Designing a minibinder for a Streptomyces DUF5753 domain-containing protein

The target, a DUF5753 domain-containing protein from Streptomyces, has this sequence: MYVEWRQIHHDGMRRVHERTVPLYHRTRSFRVYASNVMPGMLQTSGYATGLLRSITAFQGTPDDVADAVWARAQRSRVIREGDHRFALVLEETVLYYRVSDDAAMAAQLEHVLSVMGQPNVSLGIIPARARRTVWPLEAFYAFDDQQVAVETLTAEINLTTPGEIRTYLRAFSELSRSAVRGAEARALITKALAALG

The starting binder is: MLTIKERGENLFEDVQNAVNNGLILLEEIEILSDEEEDKKRAKKLKKDLEEIAKEAKKLSKDVTEENIDELEKVFKEDLKIIKKIVLS

Predicted structure:
């Protein structure tokens, strides 16, 4: 299902939140590959504000940033609450894209360091020099084996066809094998944090 | 220097992290494998991992100076069992 961002923003971000909460609550295992911006469930309010302001300015959509930030924060509670598991794989470049000011970026990177210590979170970072077996064309969210969400420049695409979902899960498996974790991932995040300034 | 409480919490978190990683991989097998026997095995091994996590949680609630060394042995054995399950 393809839904343009203009239609989503026209309906209001609180309504989008209401439609999304049941999916997040019933999902046991989240798999997220992020190639350009932090996954929504990892975003701090400052980071989300900067990102969403730039999106609304470019798209010409209504300025509902405060509501959108609130909605994202409410959805992100699942990372700390409930019985959910998270496998998050980030391209190293995600740590460096300046979507908000230095203070907001620093707070965002500190938040990632905090969250990756949680027992229910597996955070991997693909080093910029890693050899690739999959061409990472888009970022995506997989909700168990039931749904995949893809965010494009103009739209959100929601996939529920089992064959397509299996393909994204195979891609996630390949991308995950290219990632580093634990101390190596912390070192990459700390390096990005030190580069701010 | 860690307190006995901090030692116990770190050991439990290590077990939980290992279980979480194992469950993610076994779920991939359960979803992606074309072989029904692989799916059944993955489902059984997920249950084994969940039992390990459940028992480790119970032990982590009662950490004392008298039992911390024994608990370390138990949790290290749990990590070996989890690694074997995941690599199999």

All structures and outcomes here are computed predictions, and none has been tested in the laboratory.

Problem 1. Binder residues Ile24, Glu27 and Leu32, on the first helix, have no reliable target partners. Are I24T, E27N and L32Y together tolerated without loss of predicted affinity?

Solution. No, predicted affinity falls. Neither design has a trustworthy position on the target, so contacts cannot explain the drop. The starting design remains the incumbent, the best so far.

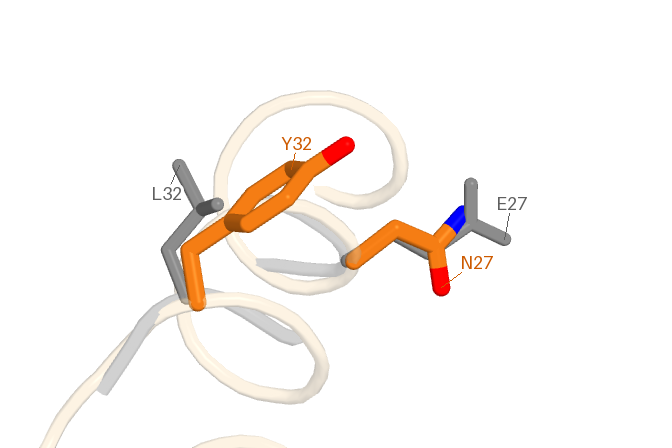
L32Y and E27N, with the old binder laid onto the new pose and no target residue near enough to draw; close-ups show old side chains in gray, new ones in orange and target residues in blue. In every panel, a dashed line is a polar contact in that particular model; the description keeps to bonds found in a majority of the models.

Problem 2. Binder Gln16, on the same helix, has no established contact. What verdict would you give Q16N?

Solution. Unfavourable; predicted binding goes down. The shorter amide leaves the placement uncertain, and the incumbent stays.

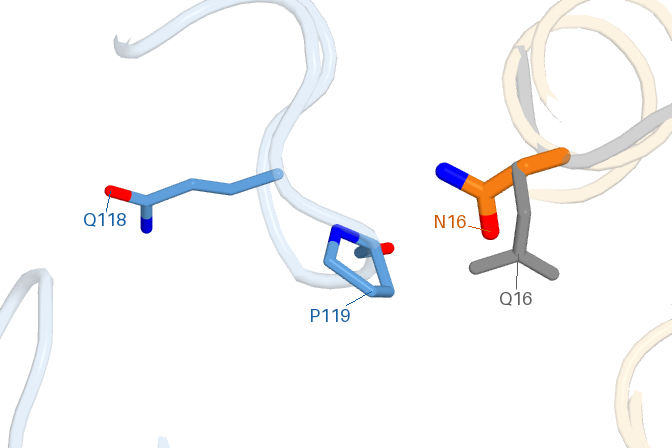
Q16N with target Gln118 and Pro119, the old binder laid onto the new pose.

Problem 3. The binder's first helix also carries Glu13 and Asn20, which, like Glu27, lack known partners. Is the E13V, N20D, E27A variant predicted to bind more tightly than the incumbent?

Solution. No; modelled binding is weaker. Removing two acids and adding one yields no dependable interface.

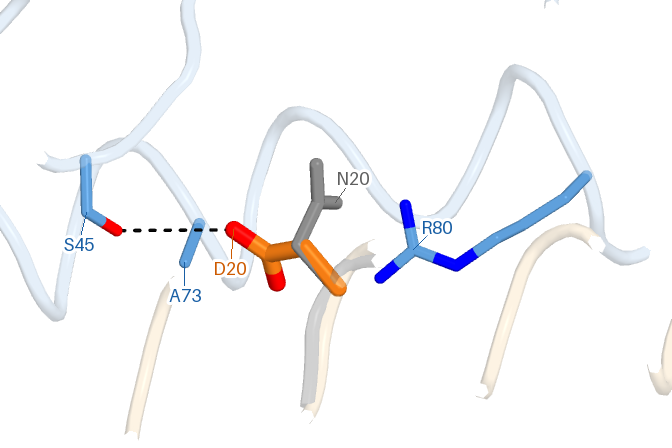
N20D with target Ser45, Ala73 and Arg80, the old binder laid onto the new pose.

Problem 4. Binder Leu23, Glu27 and Glu28 have no defined contacts. Are L23G, E27R and E28K tolerated together?

Solution. No, predicted affinity drops, and the docking remains unresolved. Glycine tends to destabilize helices, but its effect cannot be separated from the charge reversals.

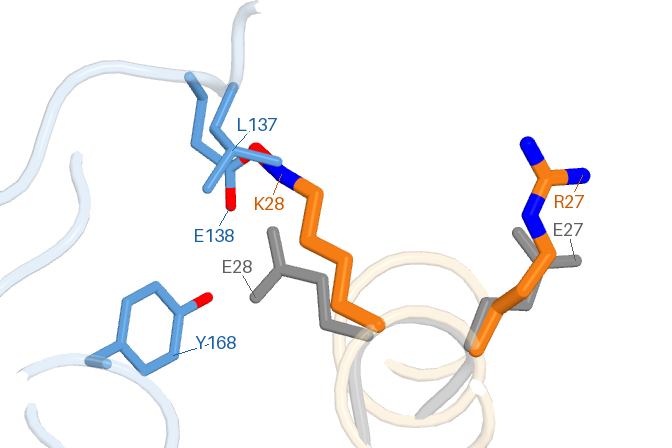
E28K and E27R with target Leu137, Glu138 and Tyr168, the old binder laid onto the new pose.

Problem 5. Binder Ile31, near the end of the first helix, has no dependable partner. What verdict would you give I31M?

Solution. Unfavourable; computed binding declines. The more flexible methionine does not settle the binder anywhere.

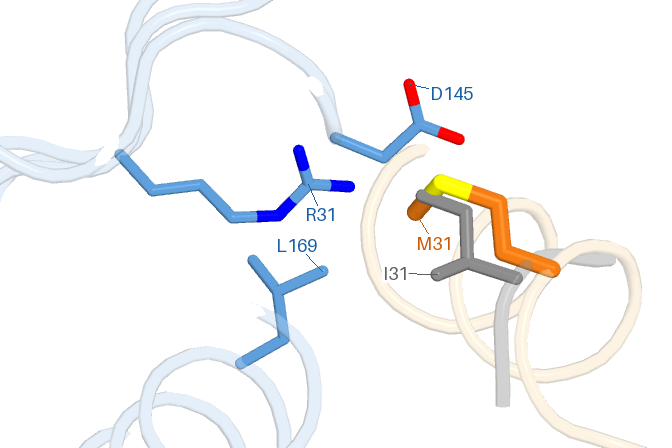
I31M with target Arg31, Asp145 and Leu169.

Problem 6. Binder Glu13, Ile24 and Glu27 have no assigned contacts. Does combining E13K, I24L and E27L tighten predicted binding?

Solution. No; it weakens. The complex is again too uncertain to supply a reason.

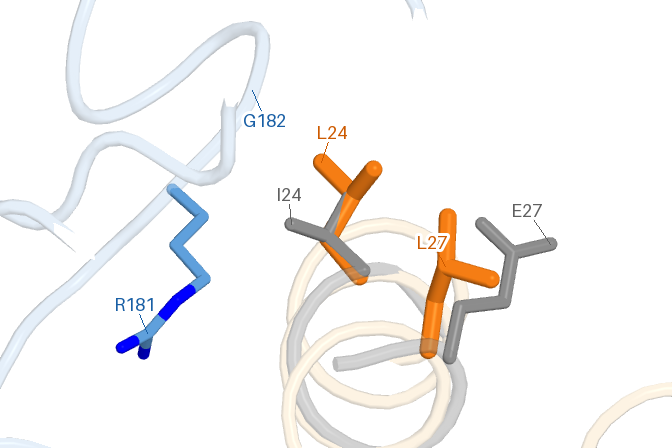
I24L and E27L with target Arg181 and Gly182, the old binder laid onto the new pose.

Problem 7. Binder Glu27 still has no known partner. Is E27L tolerated on its own?

Solution. No, predicted affinity slips. Exchanging this acid for a hydrophobic side chain is unhelpful even alone, and no clear binding mode emerges.

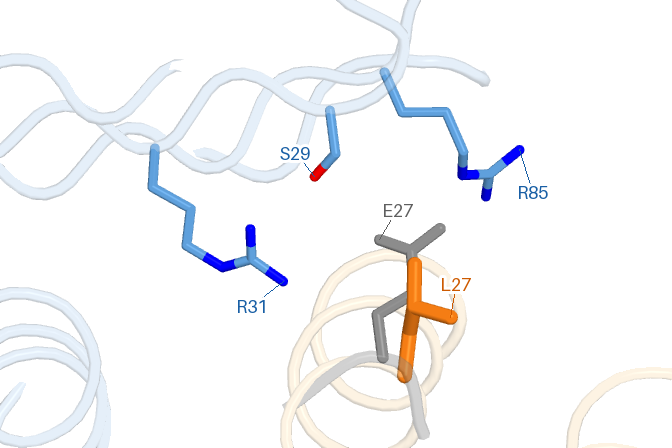
E27L with target Ser29, Arg31 and Arg85.

Problem 8. Binder Leu23 and Leu32, and Glu50 on the second helix, have no reliable contacts. What verdict would you give L23I, L32G and E50K?

Solution. Unfavourable; predicted binding goes down. With the placement still in doubt, no one replacement can be blamed.

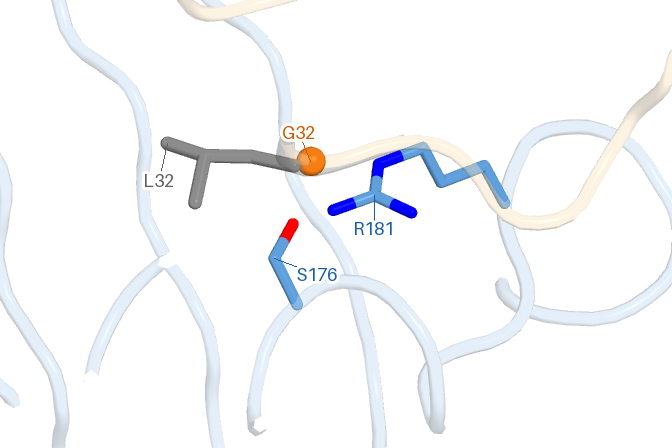
L32G with target Ser176 and Arg181, the old binder laid onto the new pose.

Problem 9. Binder Asp34, in the loop after the first helix, has no established partner. Is D34W predicted to bind more tightly?

Solution. No; modelled binding is weaker. A large aromatic ring here fails to anchor the binder, and the starting design is kept.

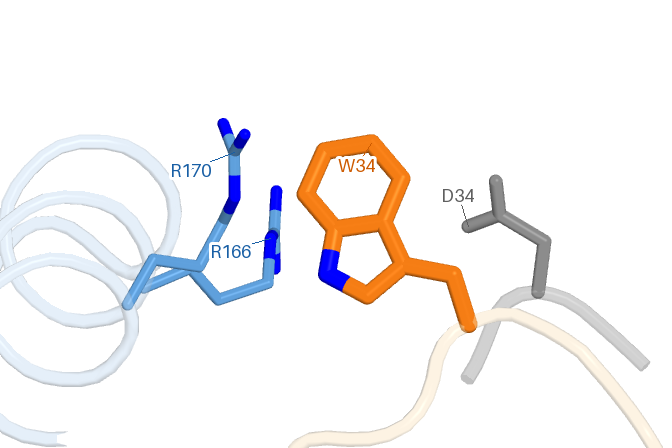
D34W with target Arg166 and Arg170.

Problem 10. Binder Ile24 has no defined contact in the incumbent. Is I24W tolerated without loss of predicted affinity?

Solution. Yes, and predicted affinity improves greatly. The binder now takes a definite position, with Trp24 resting against target Ser29, Arg31, Arg85, Phe86 and Ala87. The broad indole ring probably suits this patch of strands because it can cover both nonpolar surface and the long arginine side chains. This variant becomes the incumbent.

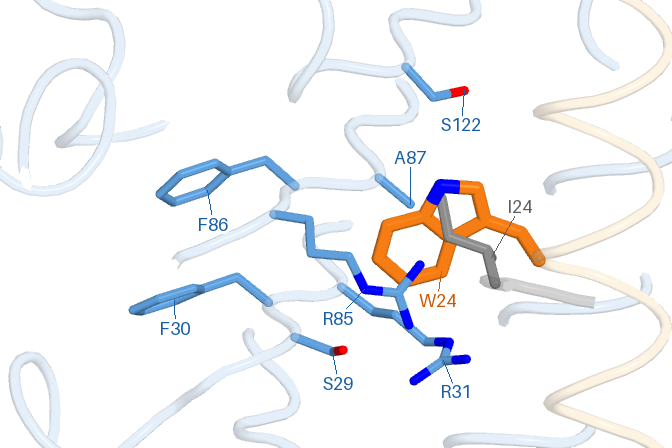
I24W with target Ser29, Phe30, Arg31, Arg85, Phe86, Ala87 and Ser122.

Problem 11. Binder Ala18, on the first helix, makes no lasting contact with the target. What verdict would you give A18Y?

Solution. Strongly favourable; predicted binding rises sharply. Tyr18 lies against target Arg181 and hydrogen bonds to its backbone. Binder Asp14 gains a hydrogen bond to the backbone of target Ala183, and binder Asn17 and Leu25 meet target Gly182 and Ser173, respectively, while binder Glu28 sits less snugly against Ser173. Tyrosine seems to reach a loop that alanine cannot, providing a second anchor. A18Y is carried forward.

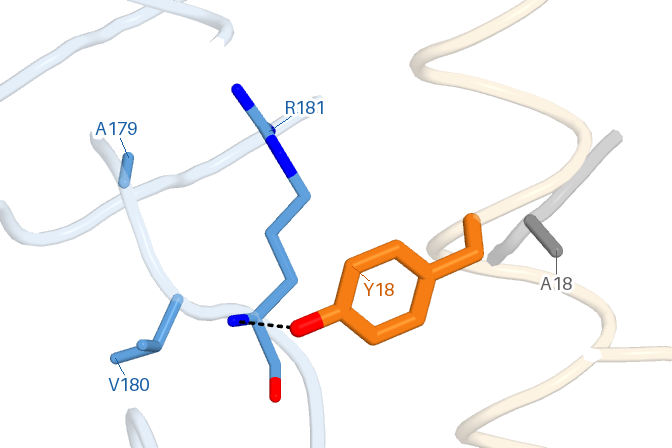
A18Y with target Ala179, Val180 and Arg181.

Problem 12. On the binder's first helix, Gly8 and Leu23 have no steady partners, while Glu28 leans on target Arg31, forms a salt bridge with it and hydrogen bonds to Ser173. Does the G8A, L23I, E28T variant bind more tightly in the prediction?

Solution. Yes, it is predicted to bind more tightly. Thr28 hydrogen bonds to target Arg31 and touches Leu169, while Ala8 and Ile23 make no lasting contact. Binder Glu13 also reaches target Gly182, and binder Ile31 reaches target Asp145. Threonine may fit this partly polar, partly greasy spot, and alanine may steady the helix, but the round cannot divide the credit. All three replacements join the incumbent.

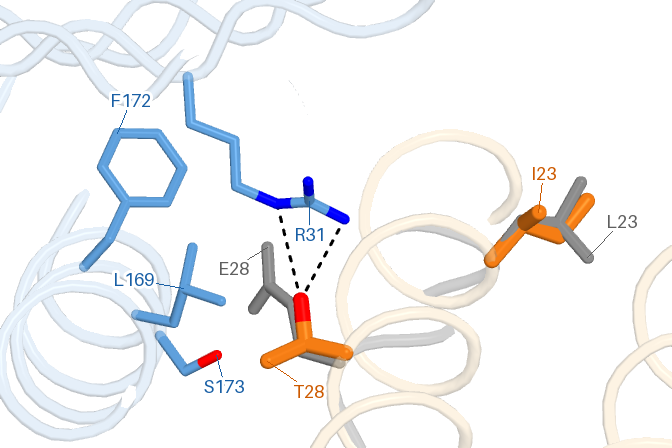
E28T and L23I with target Arg31, Leu169, Phe172 and Ser173.

Problem 13. Binder Trp24 covers target Ser29, Arg31, Arg85, Phe86 and Ala87. Is W24I tolerated in the present incumbent?

Solution. No, predicted affinity falls. Ile24 keeps most of those neighbours and adds a backbone hydrogen bond with target Arg31, but loses Phe86. Contacts shift farther along the helix too: binder Glu13 loses its salt bridge to target Arg186, and binder Asp14 its hydrogen bond to Ala183. The larger ring probably helps seat the whole helix, and Trp24 stays.

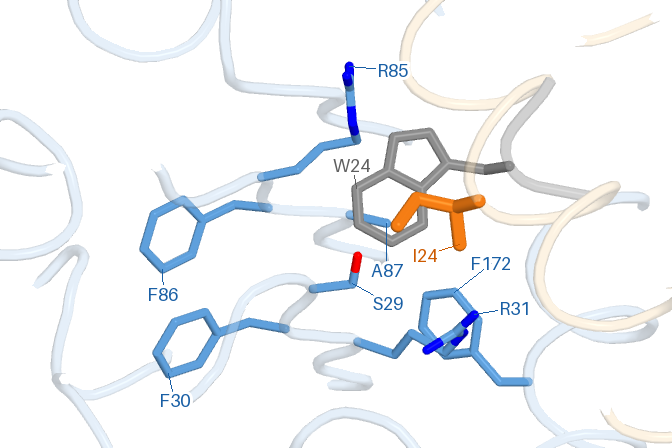
W24I with target Ser29, Phe30, Arg31, Arg85, Phe86, Ala87 and Phe172.

Problem 14. Binder Glu70, on the third helix, has no persistent target contact. What verdict would you give E70D?

Solution. Neutral; predicted binding is about flat. Asp70 keeps the charge and likewise stays clear of the target, which probably explains the indifference. The incumbent is unchanged.

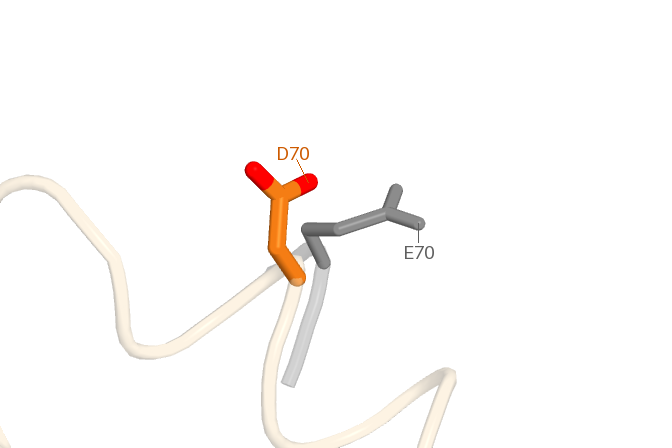
E70D, with no target residue near enough to draw.

Problem 15. Binder Asn10, early in the first helix, touches target Ala183. Is N10L predicted to bind more tightly?

Solution. No; modelled binding is much weaker. Leu10 sits against target Arg186 instead. That arginine's salt bridge passes from binder Glu13 to Asp14, and target Gly182 exchanges binder Glu13 and Asn17 for Asp14. Leucine may nudge the helix out of its preferred alignment, although these shifts do not fully explain so large a loss. Asn10 is retained.

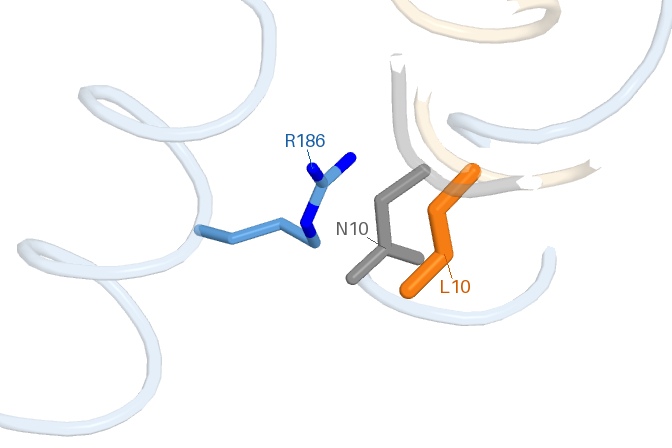
N10L with target Arg186, the old binder laid onto the new pose.

Problem 16. Binder Asn10 touches target Ala183, and binder Tyr18 holds target Arg181. Binder Leu32 lies against target Arg166, Leu169 and Arg170, with a backbone hydrogen bond to Arg166. Are N10R, Y18H and L32F tolerated together?

Solution. No, predicted affinity declines, and the incumbent stands. Arg10 finds no steady partner, and His18 still touches target Arg181 but loses the hydrogen bond. Phe32 adds target Ser173 while losing the bond to Arg166. As with N10L, binder Asp14 takes over target Gly182 and Arg186, so Asn10 may help maintain the alignment. The missing hydrogen bonds could matter too, but none of these replacements is tested alone.

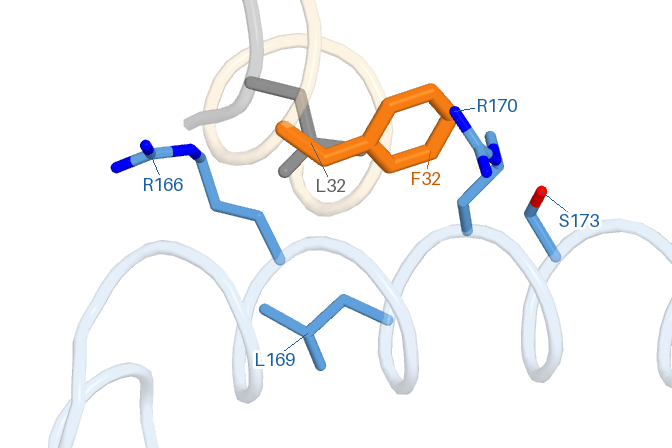
L32F with target Arg166, Leu169, Arg170 and Ser173.

Problem 17. Binder Asp38, on the second helix, makes no regular contact with the target. What verdict would you give D38E?

Solution. Neutral; computed binding hardly moves. The longer acid finds no partner either, and the incumbent keeps Asp38.

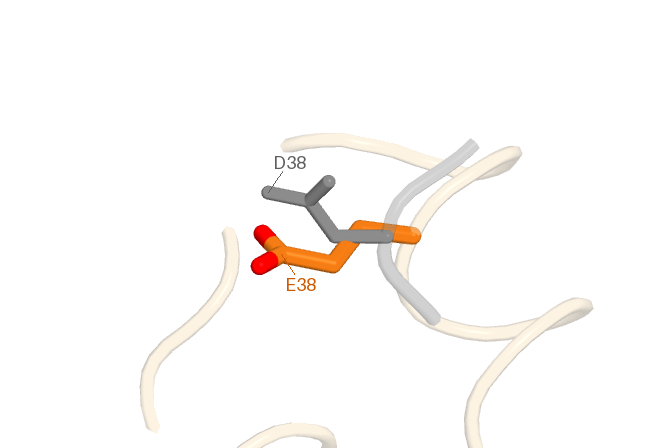
D38E, with no target residue near enough to draw.

Problem 18. Binder Glu27 forms a salt bridge with target Arg85, binder Leu32 nestles among target Arg166, Leu169 and Arg170, and binder Asp34 only grazes Arg166. Is the E27K, L32S, D34E variant predicted to bind more tightly?

Solution. No; predicted binding is far weaker. Lys27 puts a positive charge beside target Arg85, and Ser32 loses both the contact with Arg170 and the backbone hydrogen bond to Arg166. Glu34 gains a salt bridge to target Arg166, and binder Asn20 a hydrogen bond to Arg85. Repulsion and lost hydrophobic bulk plausibly outweigh these gains, though their shares are unknown. The incumbent stays.

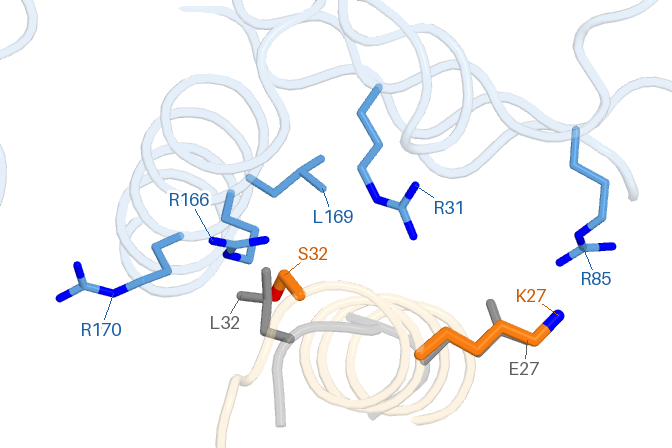
L32S and E27K with target Arg31, Arg85, Arg166, Leu169 and Arg170.

The best design overall carries G8A, A18Y, L23I, I24W and E28T. It has a confidently modelled interface and is predicted to bind far better than the start. Its sequence is: MLTIKERAENLFEDVQNYVNNGIWLLETIEILSDEEEDKKRAKKLKKDLEEIAKEAKKLSKDVTEENIDELEKVFKEDLKIIKKIVLS

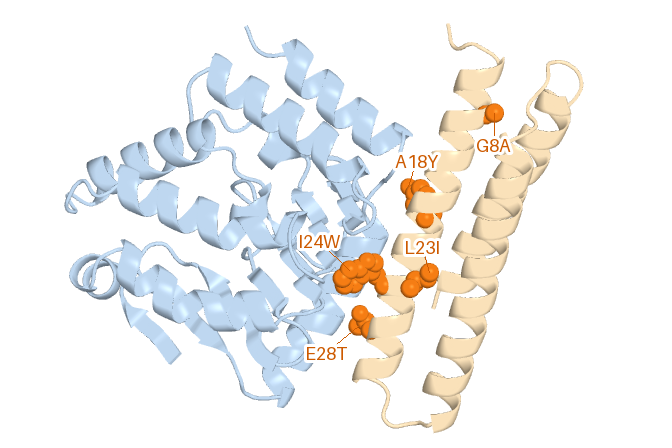
The whole final complex, with the target in pale blue, the binder in pale orange and the side chains that differ from the start as orange spheres.

For this arginine-rich site, the predictions favour a binder helix with two aromatic anchors: tryptophan at position 24 on the target strands around Arg31 and Phe86, and tyrosine at 18, hydrogen bonded to the backbone of target Arg181. They also favour asparagine at binder position 10, beside target Ala183.

The supporting positions rest on modelled contacts and combined replacements, so they are less certain. Acids at binder positions 13 and 27 pair with target Arg186 and Arg85. Polar Asp14, Asn17 and Asn21 on the binder follow the target from Ser176 to Ala183. Binder Thr28 bridges target Arg31 and Leu169, while binder Leu25 and Leu32 supply hydrophobic bulk along the target helix from Arg166 to Arg177.

The predictions argue against shrinking binder Trp24 or putting leucine at 10 and, more tentatively, against histidine at 18, a positive charge at 27 or a small side chain at 32. Swapping one acid for another away from the interface is expected to change little.